Side-chain swaps in a nanobody against bee-milk protein

The target is bee-milk protein from Myrmicinae: MKYFLLVISVLSMGTTSLSQMRVEYEWKYFDLLWDSPKQRQDAIDSGTYDPKGAFLFDVDKALDGRVFITAVRDKGIPVSVLTVSDKHGESGPLLRPYPDWSWYKDDCKGITGGVYNLEIKCNHLFIVDGGRIGENQLCLPQLLIFDLSTDKLVKRVTVPIEIAHNKTRIGLIASNFVHLPNCRNVKNEAIELVAHDSRFKFLSGMKVRNGELLALSNQYYQHLENSLDISKINFRVFSMPITQIEKNTRCFSSCSN

The starting nanobody, numbered sequentially along its chain: QVQLQESGGGLVQPGGSLRLSCAASGRTFSITALGWFRQAPGKGREFVASINVAGGITDYTDSVKGRFTISRDNAKNTMYLQMNNLKPEDTATYYCARGFMFLDTRIAENYHHWGQGTQVTVSS

The two are predicted to dock like this:
Amino acid sequence: MKYFLLVISVLSMGTTSLSQMRVEYEWKYFDLLWDSPKQRQDAIDSGTYDPKGAFLFDVDKALDGRVFITAVRDKGIPVSVLTVSDKHGESGPLLRPYPDWSWYKDDCKGITGGVYNLEIKCNHLFIVDGGRIGENQLCLPQLLIFDLSTDKLVKRVTVPIEIAHNKTRIGLIASNFVHLPNCRNVKNEAIELVAHDSRFKFLSGMKVRNGELLALSNQYYQHLENSLDISKINFRVFSMPITQIEKNTRCFSSCSN
Amino acid sequence: QVQLQESGGGLVQPGGSLRLSCAASGRTFSITALGWFRQAPGKGREFVASINVAGGITDYTDSVKGRFTISRDNAKNTMYLQMNNLKPEDTATYYCARGFMFLDTRIAENYHHWGQGTQVTVSS
Repeated sequence: MKYFLLVISVLSMGTTSLSQMRVEYEWKYFDLLWDSPKQRQDAIDSGTYDPKGAFLFDVDKALDGRVFITAVRDKGIPVSVLTVSDKHGESGPLLRPYPDWSWYKDDCKGITGGVYNLEIKCNHLFIVDGGRIGENQLCLPQLLIFDLSTDKLVKRVTVPIEIAHNKTRIGLIASNFVHLPNCRNVKNEAIELVAHDSRFKFLSGMKVRNGELLALSNQYYQHLENSLDISKINFRVFSMPITQIEKNTRCFSSCSN
Repeated sequence: QVQLQESGGGLVQPGGSLRLSCAASGRTFSITALGWFRQAPGKGREFVASINVAGGITDYTDSVKGRFTISRDNAKNTMYLQMNNLKPEDTATYYCARGFMFLDTRIAENYHHWGQGTQVTVSS
């Protein structure tokens, strides 16, 4: 089996202009569909929500058009799995906790830890809840599978902590690669630069869904530094039609003919 | 702002030992990679060892396998390099670095945060 790695780069190409990606969504910081202004203010006052703590990581798109986003939980980040709502705040589009707020009670019965990656396959959402908020391991890691037609949990598999610590690739954690069709004249690694955009910061999640490449850009190193500037755009969801990728690469040009 | 600070370098005779420390500031995530690189005079930086923050996955360049051990104390946010049976060829400035585990951890360009370096000199 041959793998093709798509590389999206911030590096400028000297002799060839590459296509920019469309921006689907952008945020200064993440903000949520709160049940009330009081809920939001109470979360700020208690430290369970801090806009400067935002760390969005992965994106995928369901067949019904919902866009799913993950957040890596640390102090100040109260949720891990989100959908983009049609409502807007000062930060950007408001995010809706998935499945709903009752799943985020930090009692090991719902979703407690951060979620790095997610995957949608056969209209089911696969996530790994690490059970960890920042450095604090509160709950056992678990694989959760939701049926997106009903938004109900259909499977929960708890992972013993000893196994989770020794196996960093358990489940769906490392699903950032895009597979392309095998094509003629492929050289070693078959790596091609397919897009460049000056707005890319750190690309942490990518998917090919419904004929589009989706990519999430965040500020991974600024988050590590505790230096995120919430007056600026820090997160973007980009898209590009897959047919545009096929036209712009040697591999697809060769295979199409 | 300083994100990584090395310590523990010095002068040692061949066959001796040193333990380098790299204190990190800021946040740490399970997908964060930590690495040691070294640079001898007149040469480029070369990979020495790496560890992922989630633990359990280590990597070493061939010339240090069996002599060097990389480790991390998560509570102190500190990475260590235990260097045993040191040789004159190990003389270099040693740098710690912080990056992302899903990139090739042997490639210096894949690391964004760097310490200022600590000198290790092995001479008789």

All structures and binding outcomes here are computed predictions, with no measurements behind them.

Trial 1 makes the swaps I57S in CDR2 and H112G in CDR3. I57 has no lasting target contact, while H112 rests against target Y221. Predicted affinity increases, and this design becomes the reference, the best so far and the base for further swaps. G112 hydrogen-bonds to Y221 through its backbone. Removing the ring may let the loop approach more closely, though neither swap is tested alone.

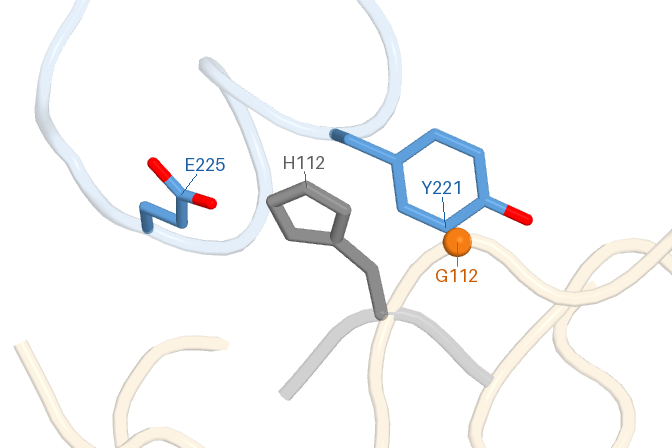
H112G near target Y221 and E225, with the old side chain gray, the new residue orange and target residues blue. Dashes in these pictures mark polar contacts in a single prediction; a bond that most other predictions lack is treated as absent in the text.

Trial 2 combines S30V in CDR1 with N52A in CDR2. S30 hydrogen-bonds to target Y116, and N52 makes no consistent contact. The pair brings a predicted gain and is carried forward. V30 lies against target Y116 and L172, and binder N110 adds a backbone hydrogen bond to target Y221. Valine plausibly suits its aromatic and aliphatic neighbors, although A52 could contribute indirectly.

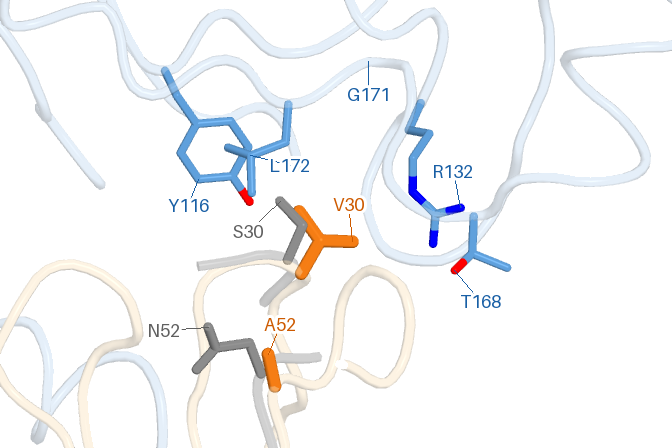
S30V and N52A with target Y116, R132 and L172.

Trial 3 tries R27K in CDR1 and M101Y in CDR3. R27 forms a salt bridge with target D74, bonds backbone to backbone with L224 and touches N226; M101 contacts target L172. Predicted affinity decreases sharply. The binder cannot be placed reliably, so contacts offer no explanation. Lysine keeps the charge but may lack arginine's reach, or tyrosine may be too bulky.

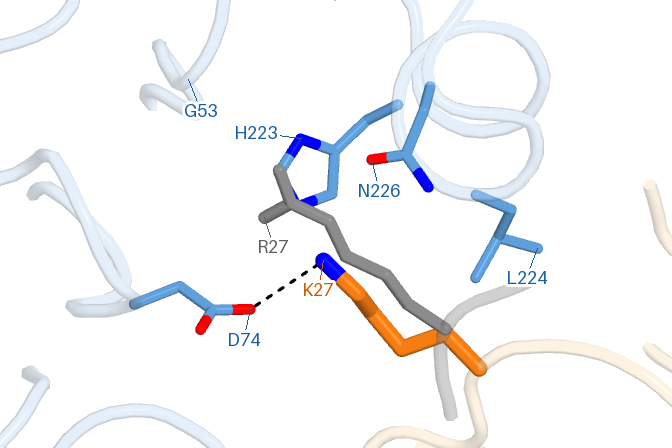
R27K with target D74, H223, L224 and N226.

Trial 4 makes T28S in CDR1, where threonine only grazes target E135. The swap is expected to enhance affinity and joins the reference. S28 hydrogen-bonds to E135, perhaps because losing the methyl group lets the hydroxyl approach the carboxylate. The binder shifts: its R27 meets target H223, and its I31 gains contact with target F55 and a backbone hydrogen bond to Y220. The salt bridge from binder R27 and the backbone bond from binder N110 are given up.

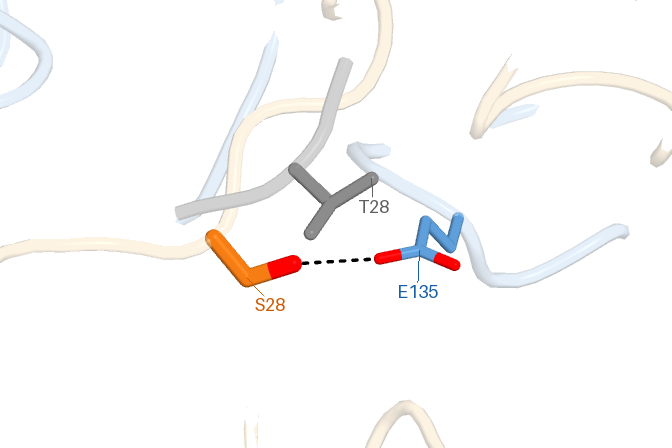
T28S beside target E135.

Trial 5 tests T32V in CDR1, replacing a threonine that hydrogen-bonds to target Y220. The result is a large predicted loss, with no dependable bound arrangement. Valine has nearly the same shape but no hydroxyl, which suggests that the hydrogen bond is an important part of what threonine supplies.

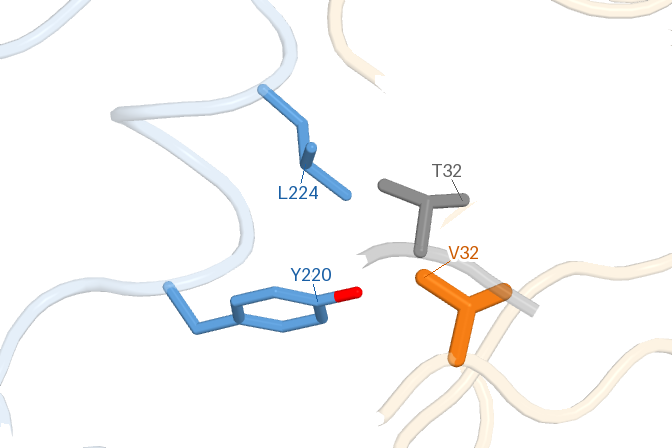
T32V with target Y220 and L224.

Trial 6 pairs F29D in CDR1 with F100L in CDR3. F29 nestles among target F55, V72, Y220, H223 and L224, while F100 meets target F57, F202 and Y220. Predicted affinity falls steeply. In a shifted pose, D29 trades its packing for a hydrogen bond to target Y116, and L100 misses target F57. A carboxylate probably suits this largely nonpolar patch poorly, though both swaps remove aromatic contact.

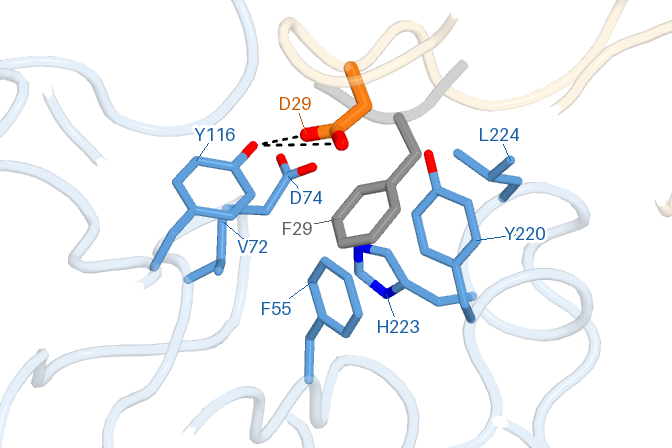
F29D among target F55, V72, Y116, Y220, H223 and L224.

Trial 7 introduces R27Y along with A54I in CDR2. In the reference, R27 lies along target H223 and L224, hydrogen-bonding to their backbones and to N226; A54 touches target L172. The pair is expected to reduce affinity greatly, and no credible pose emerges. A rigid ring may be unable to reproduce arginine's bonds, or isoleucine may crowd L172.

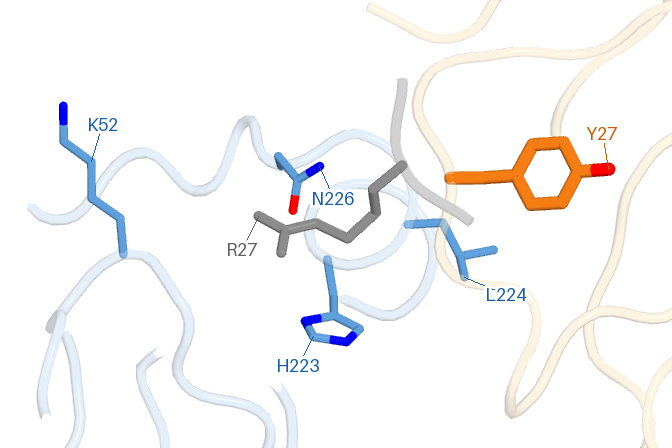
R27Y with target K52, H223, L224 and N226.

Trial 8 combines I31M in CDR1 with F100L. I31 contacts target F55, F57, Y116 and Y220, sharing F57 and Y220 with binder F100. A large predicted loss follows. The binder moves, M31 retains only target Y116, and L100 again misses F57. Binder F29 also leaves target H223 and L224. Flexible methionine and smaller leucine may together fill the aromatic surface less well.

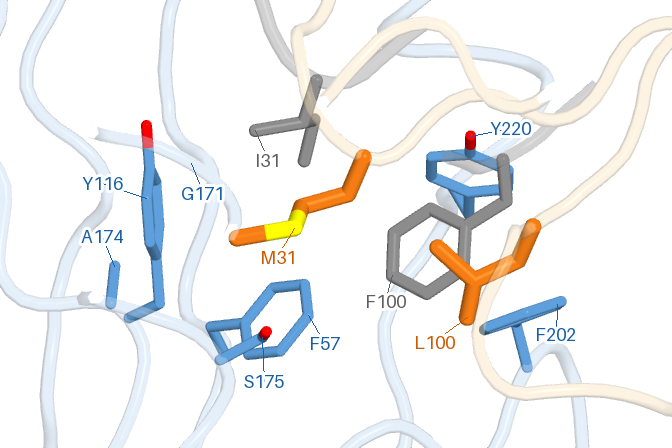
I31M and F100L with target F57, Y116, F202 and Y220.

Trial 9 makes R27T alone, changing the residue that bonds to target H223, L224 and N226. Predicted affinity drops markedly, and the binder's placement becomes uncertain. Threonine is probably too short to span these partners. This isolates position 27 as important and, with the lysine and tyrosine results, suggests a need for arginine's length and guanidinium group.

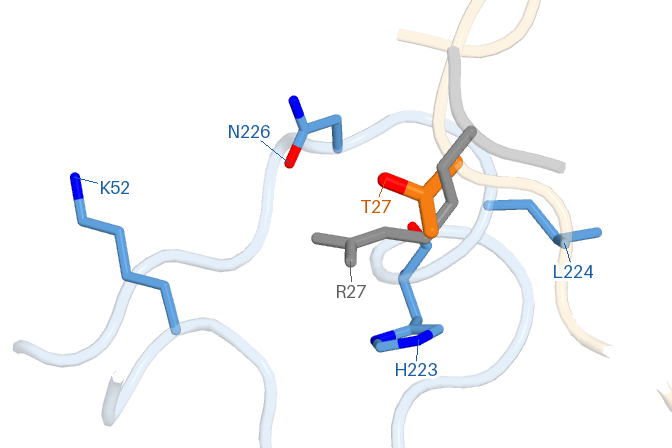
R27T laid onto the reference pose, with target H223, L224 and N226.

Trial 10 tries S28Y, replacing the serine that hydrogen-bonds to target E135. The predicted loss is large. Y28 reaches target F55, V72 and L224 and hydrogen-bonds to D74 and H223, but the pose changes: binder R27 loses target L224, and binder F29 loses target F55. The ring seems to compete for surface its neighbors already use, so its many contacts come at their expense.

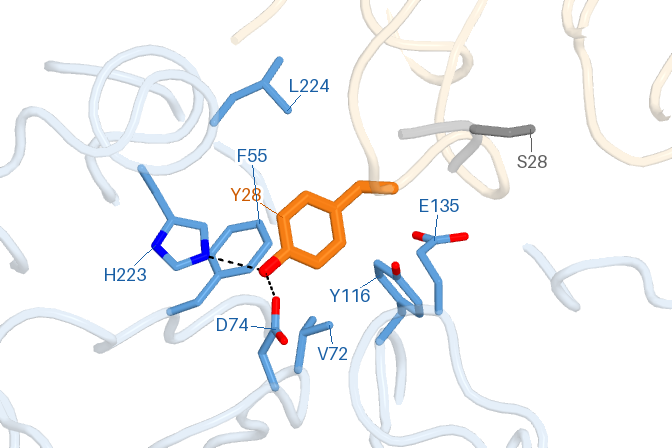
S28Y with target F55, V72, D74, E135 and H223, the old binder laid onto the new pose.

Trial 11 joins G26R in CDR1 to F100W. G26 lightly brushes target L224 and E225, and F100 sits against target F57, F202 and Y220. Predicted affinity decreases substantially. R26 engages target E225 and N226, but the binder shifts and its R27 loses the bonds to target H223 and L224. W100 exchanges target F57 for S204. Either larger side chain could be displacing the loops.

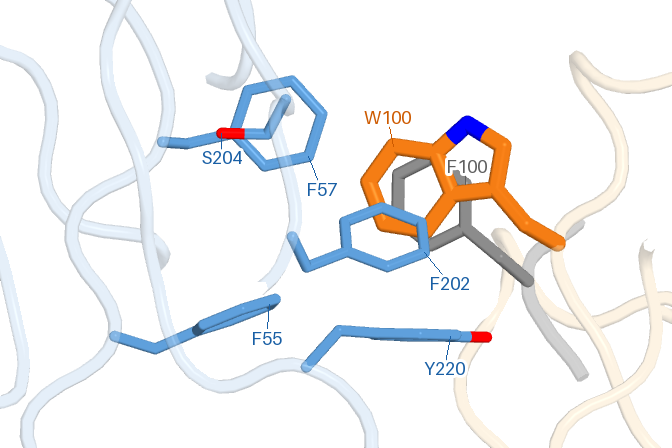
F100W with target F57, F202, S204 and Y220.

Trial 12 makes T32S together with L103T in CDR3. T32 hydrogen-bonds to target Y220, whereas L103 has no regular partner. These swaps are expected to reduce affinity, though less severely than T32V. S32 keeps the bond, yet the pose moves, binder I31 loses its backbone bond to Y220, and binder F102 leaves target F57. Threonine's methyl may help seat the loop, but an indirect effect of L103T is also possible.

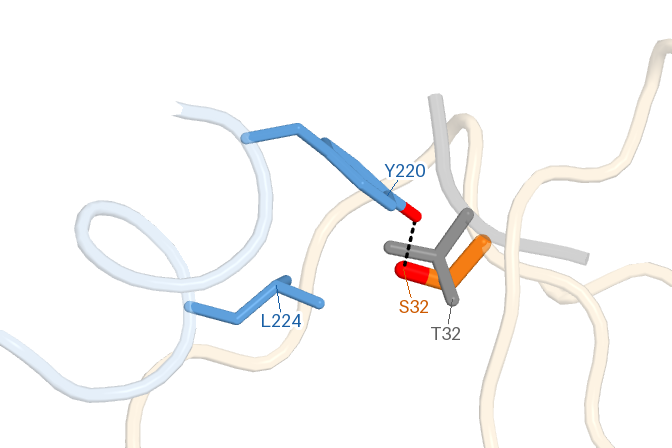
T32S with target Y220 and L224.

Trial 13 tests I31G and L103R. I31 lies among target F55, F57, Y116 and Y220, while L103 makes no persistent contact. Predicted affinity falls far below that of the reference, and no trustworthy pose is found. Glycine removes the nonpolar side chain and loosens the backbone, a plausible cause that cannot be separated from the added charge at position 103.

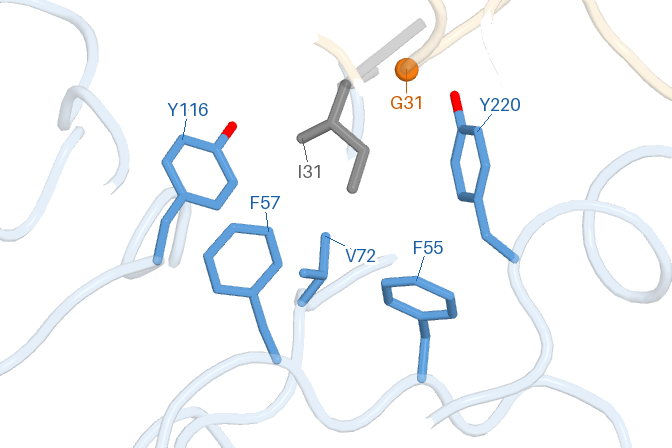
I31G laid onto the reference pose, with target F55, F57, Y116 and Y220.

Trial 14 pairs F29Y with G99I in CDR3. F29 occupies the patch around target F55 and V72, and the backbone of G99 hydrogen-bonds to target Y220. The outcome is a heavy predicted loss. Y29 adds hydrogen bonds to target D74 and H223, but in the altered pose binder I99 and I31 lack their bonds to Y220, and S28 loses its bond to target E135. A branched side chain may not fit at 99, or the new hydroxyl may pull CDR1 out of place.

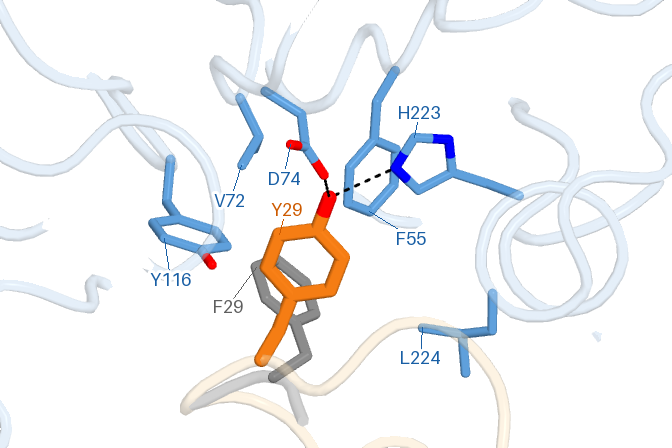
F29Y with target F55, V72, D74 and H223, the old binder laid onto the new pose.

Trial 15 brings in I31L and A54P. I31 contacts the target's aromatic cluster, and A54 rests on target L172. Predicted affinity decreases strongly. L31 keeps target F57, Y116 and the backbone bond to Y220, but loses F55, while P54 makes only glancing contacts. Binder F29 slips off target F55, V72 and Y220. Leucine's different branching or proline's constrained backbone could account for the shift.

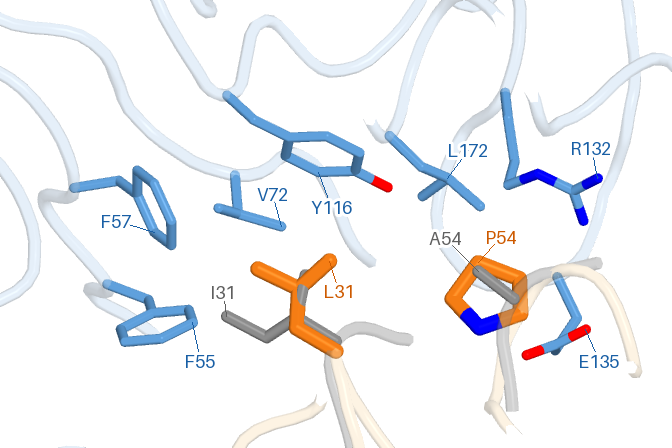
I31L and A54P with target F55, F57, Y116 and L172.

Trial 16 combines F100W with G112Y. F100 touches target F57, F202 and Y220, and G112 bonds through its backbone to target Y221. The pair is expected to reduce affinity severely. With no reliable pose, the cause is uncertain, though added bulk at either position might keep CDR3 from settling.

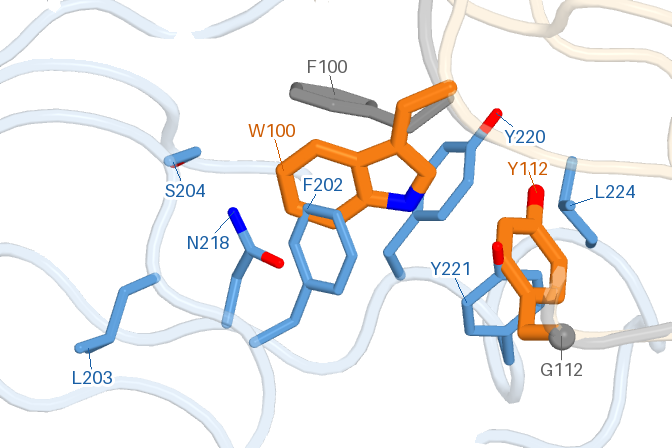
F100W and G112Y laid onto the reference pose, with target F202, Y220 and Y221.

Trial 17 makes N110Y in CDR3, where asparagine now only skims target Y221. Predicted affinity is essentially unchanged, and the reference stays. Y110 is similarly marginal against Y221, so this position probably lies at the edge of the interface, with room for a ring.

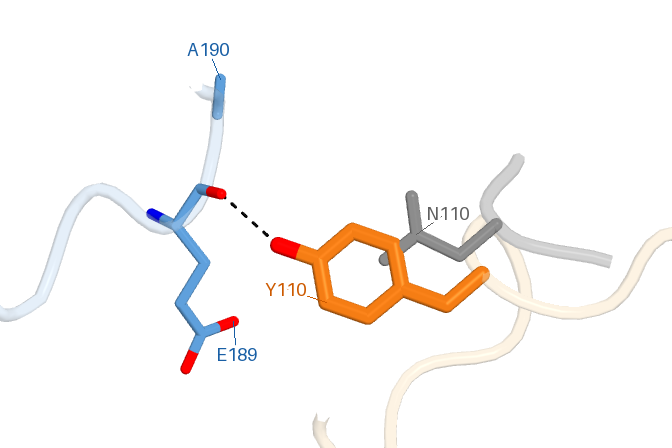
N110Y with target E189 and A190.

The best design overall comes from trial 4 and carries T28S, S30V, N52A, I57S and H112G. It shows a large predicted gain over the start, with moderate confidence in the modelled interface.

Its sequence is: QVQLQESGGGLVQPGGSLRLSCAASGRSFVITALGWFRQAPGKGREFVASIAVAGGSTDYTDSVKGRFTISRDNAKNTMYLQMNNLKPEDTATYYCARGFMFLDTRIAENYGHWGQGTQVTVSS

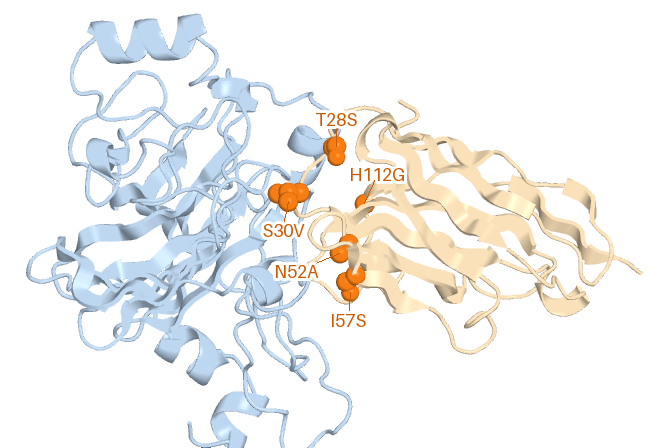
The whole final complex, with the target pale blue, the binder pale orange and side chains that differ from the start as orange spheres.

The predictions favor a binder that covers the target's aromatic surface with closely fitting nonpolar side chains from CDR1 and CDR3: F29 against target F55 and V72, I31 against target F55, F57 and Y116, and F100 against target F57 and F202. Each also touches target Y220, though the evidence for each comes from paired swaps. Single swaps support arginine at 27 for target H223, L224 and N226, a small serine at 28 for target E135, and threonine at 32 for target Y220. The favored design also keeps glycines at 99 and 112, whose backbones bond to target Y220 and Y221, and valine at 30, which ends up against target G134.

The predictions disfavor bulk at 28, shortening residue 27 and removing the hydroxyl at 32. Less directly, they argue against reshaping residues 29, 31 and 100 or enlarging those glycines. A salt bridge from binder R27 to target D74 is not enough, since it returns in several designs with much lower predicted affinity. New contacts appear useful only when the surrounding packing and backbone hydrogen bonds largely survive.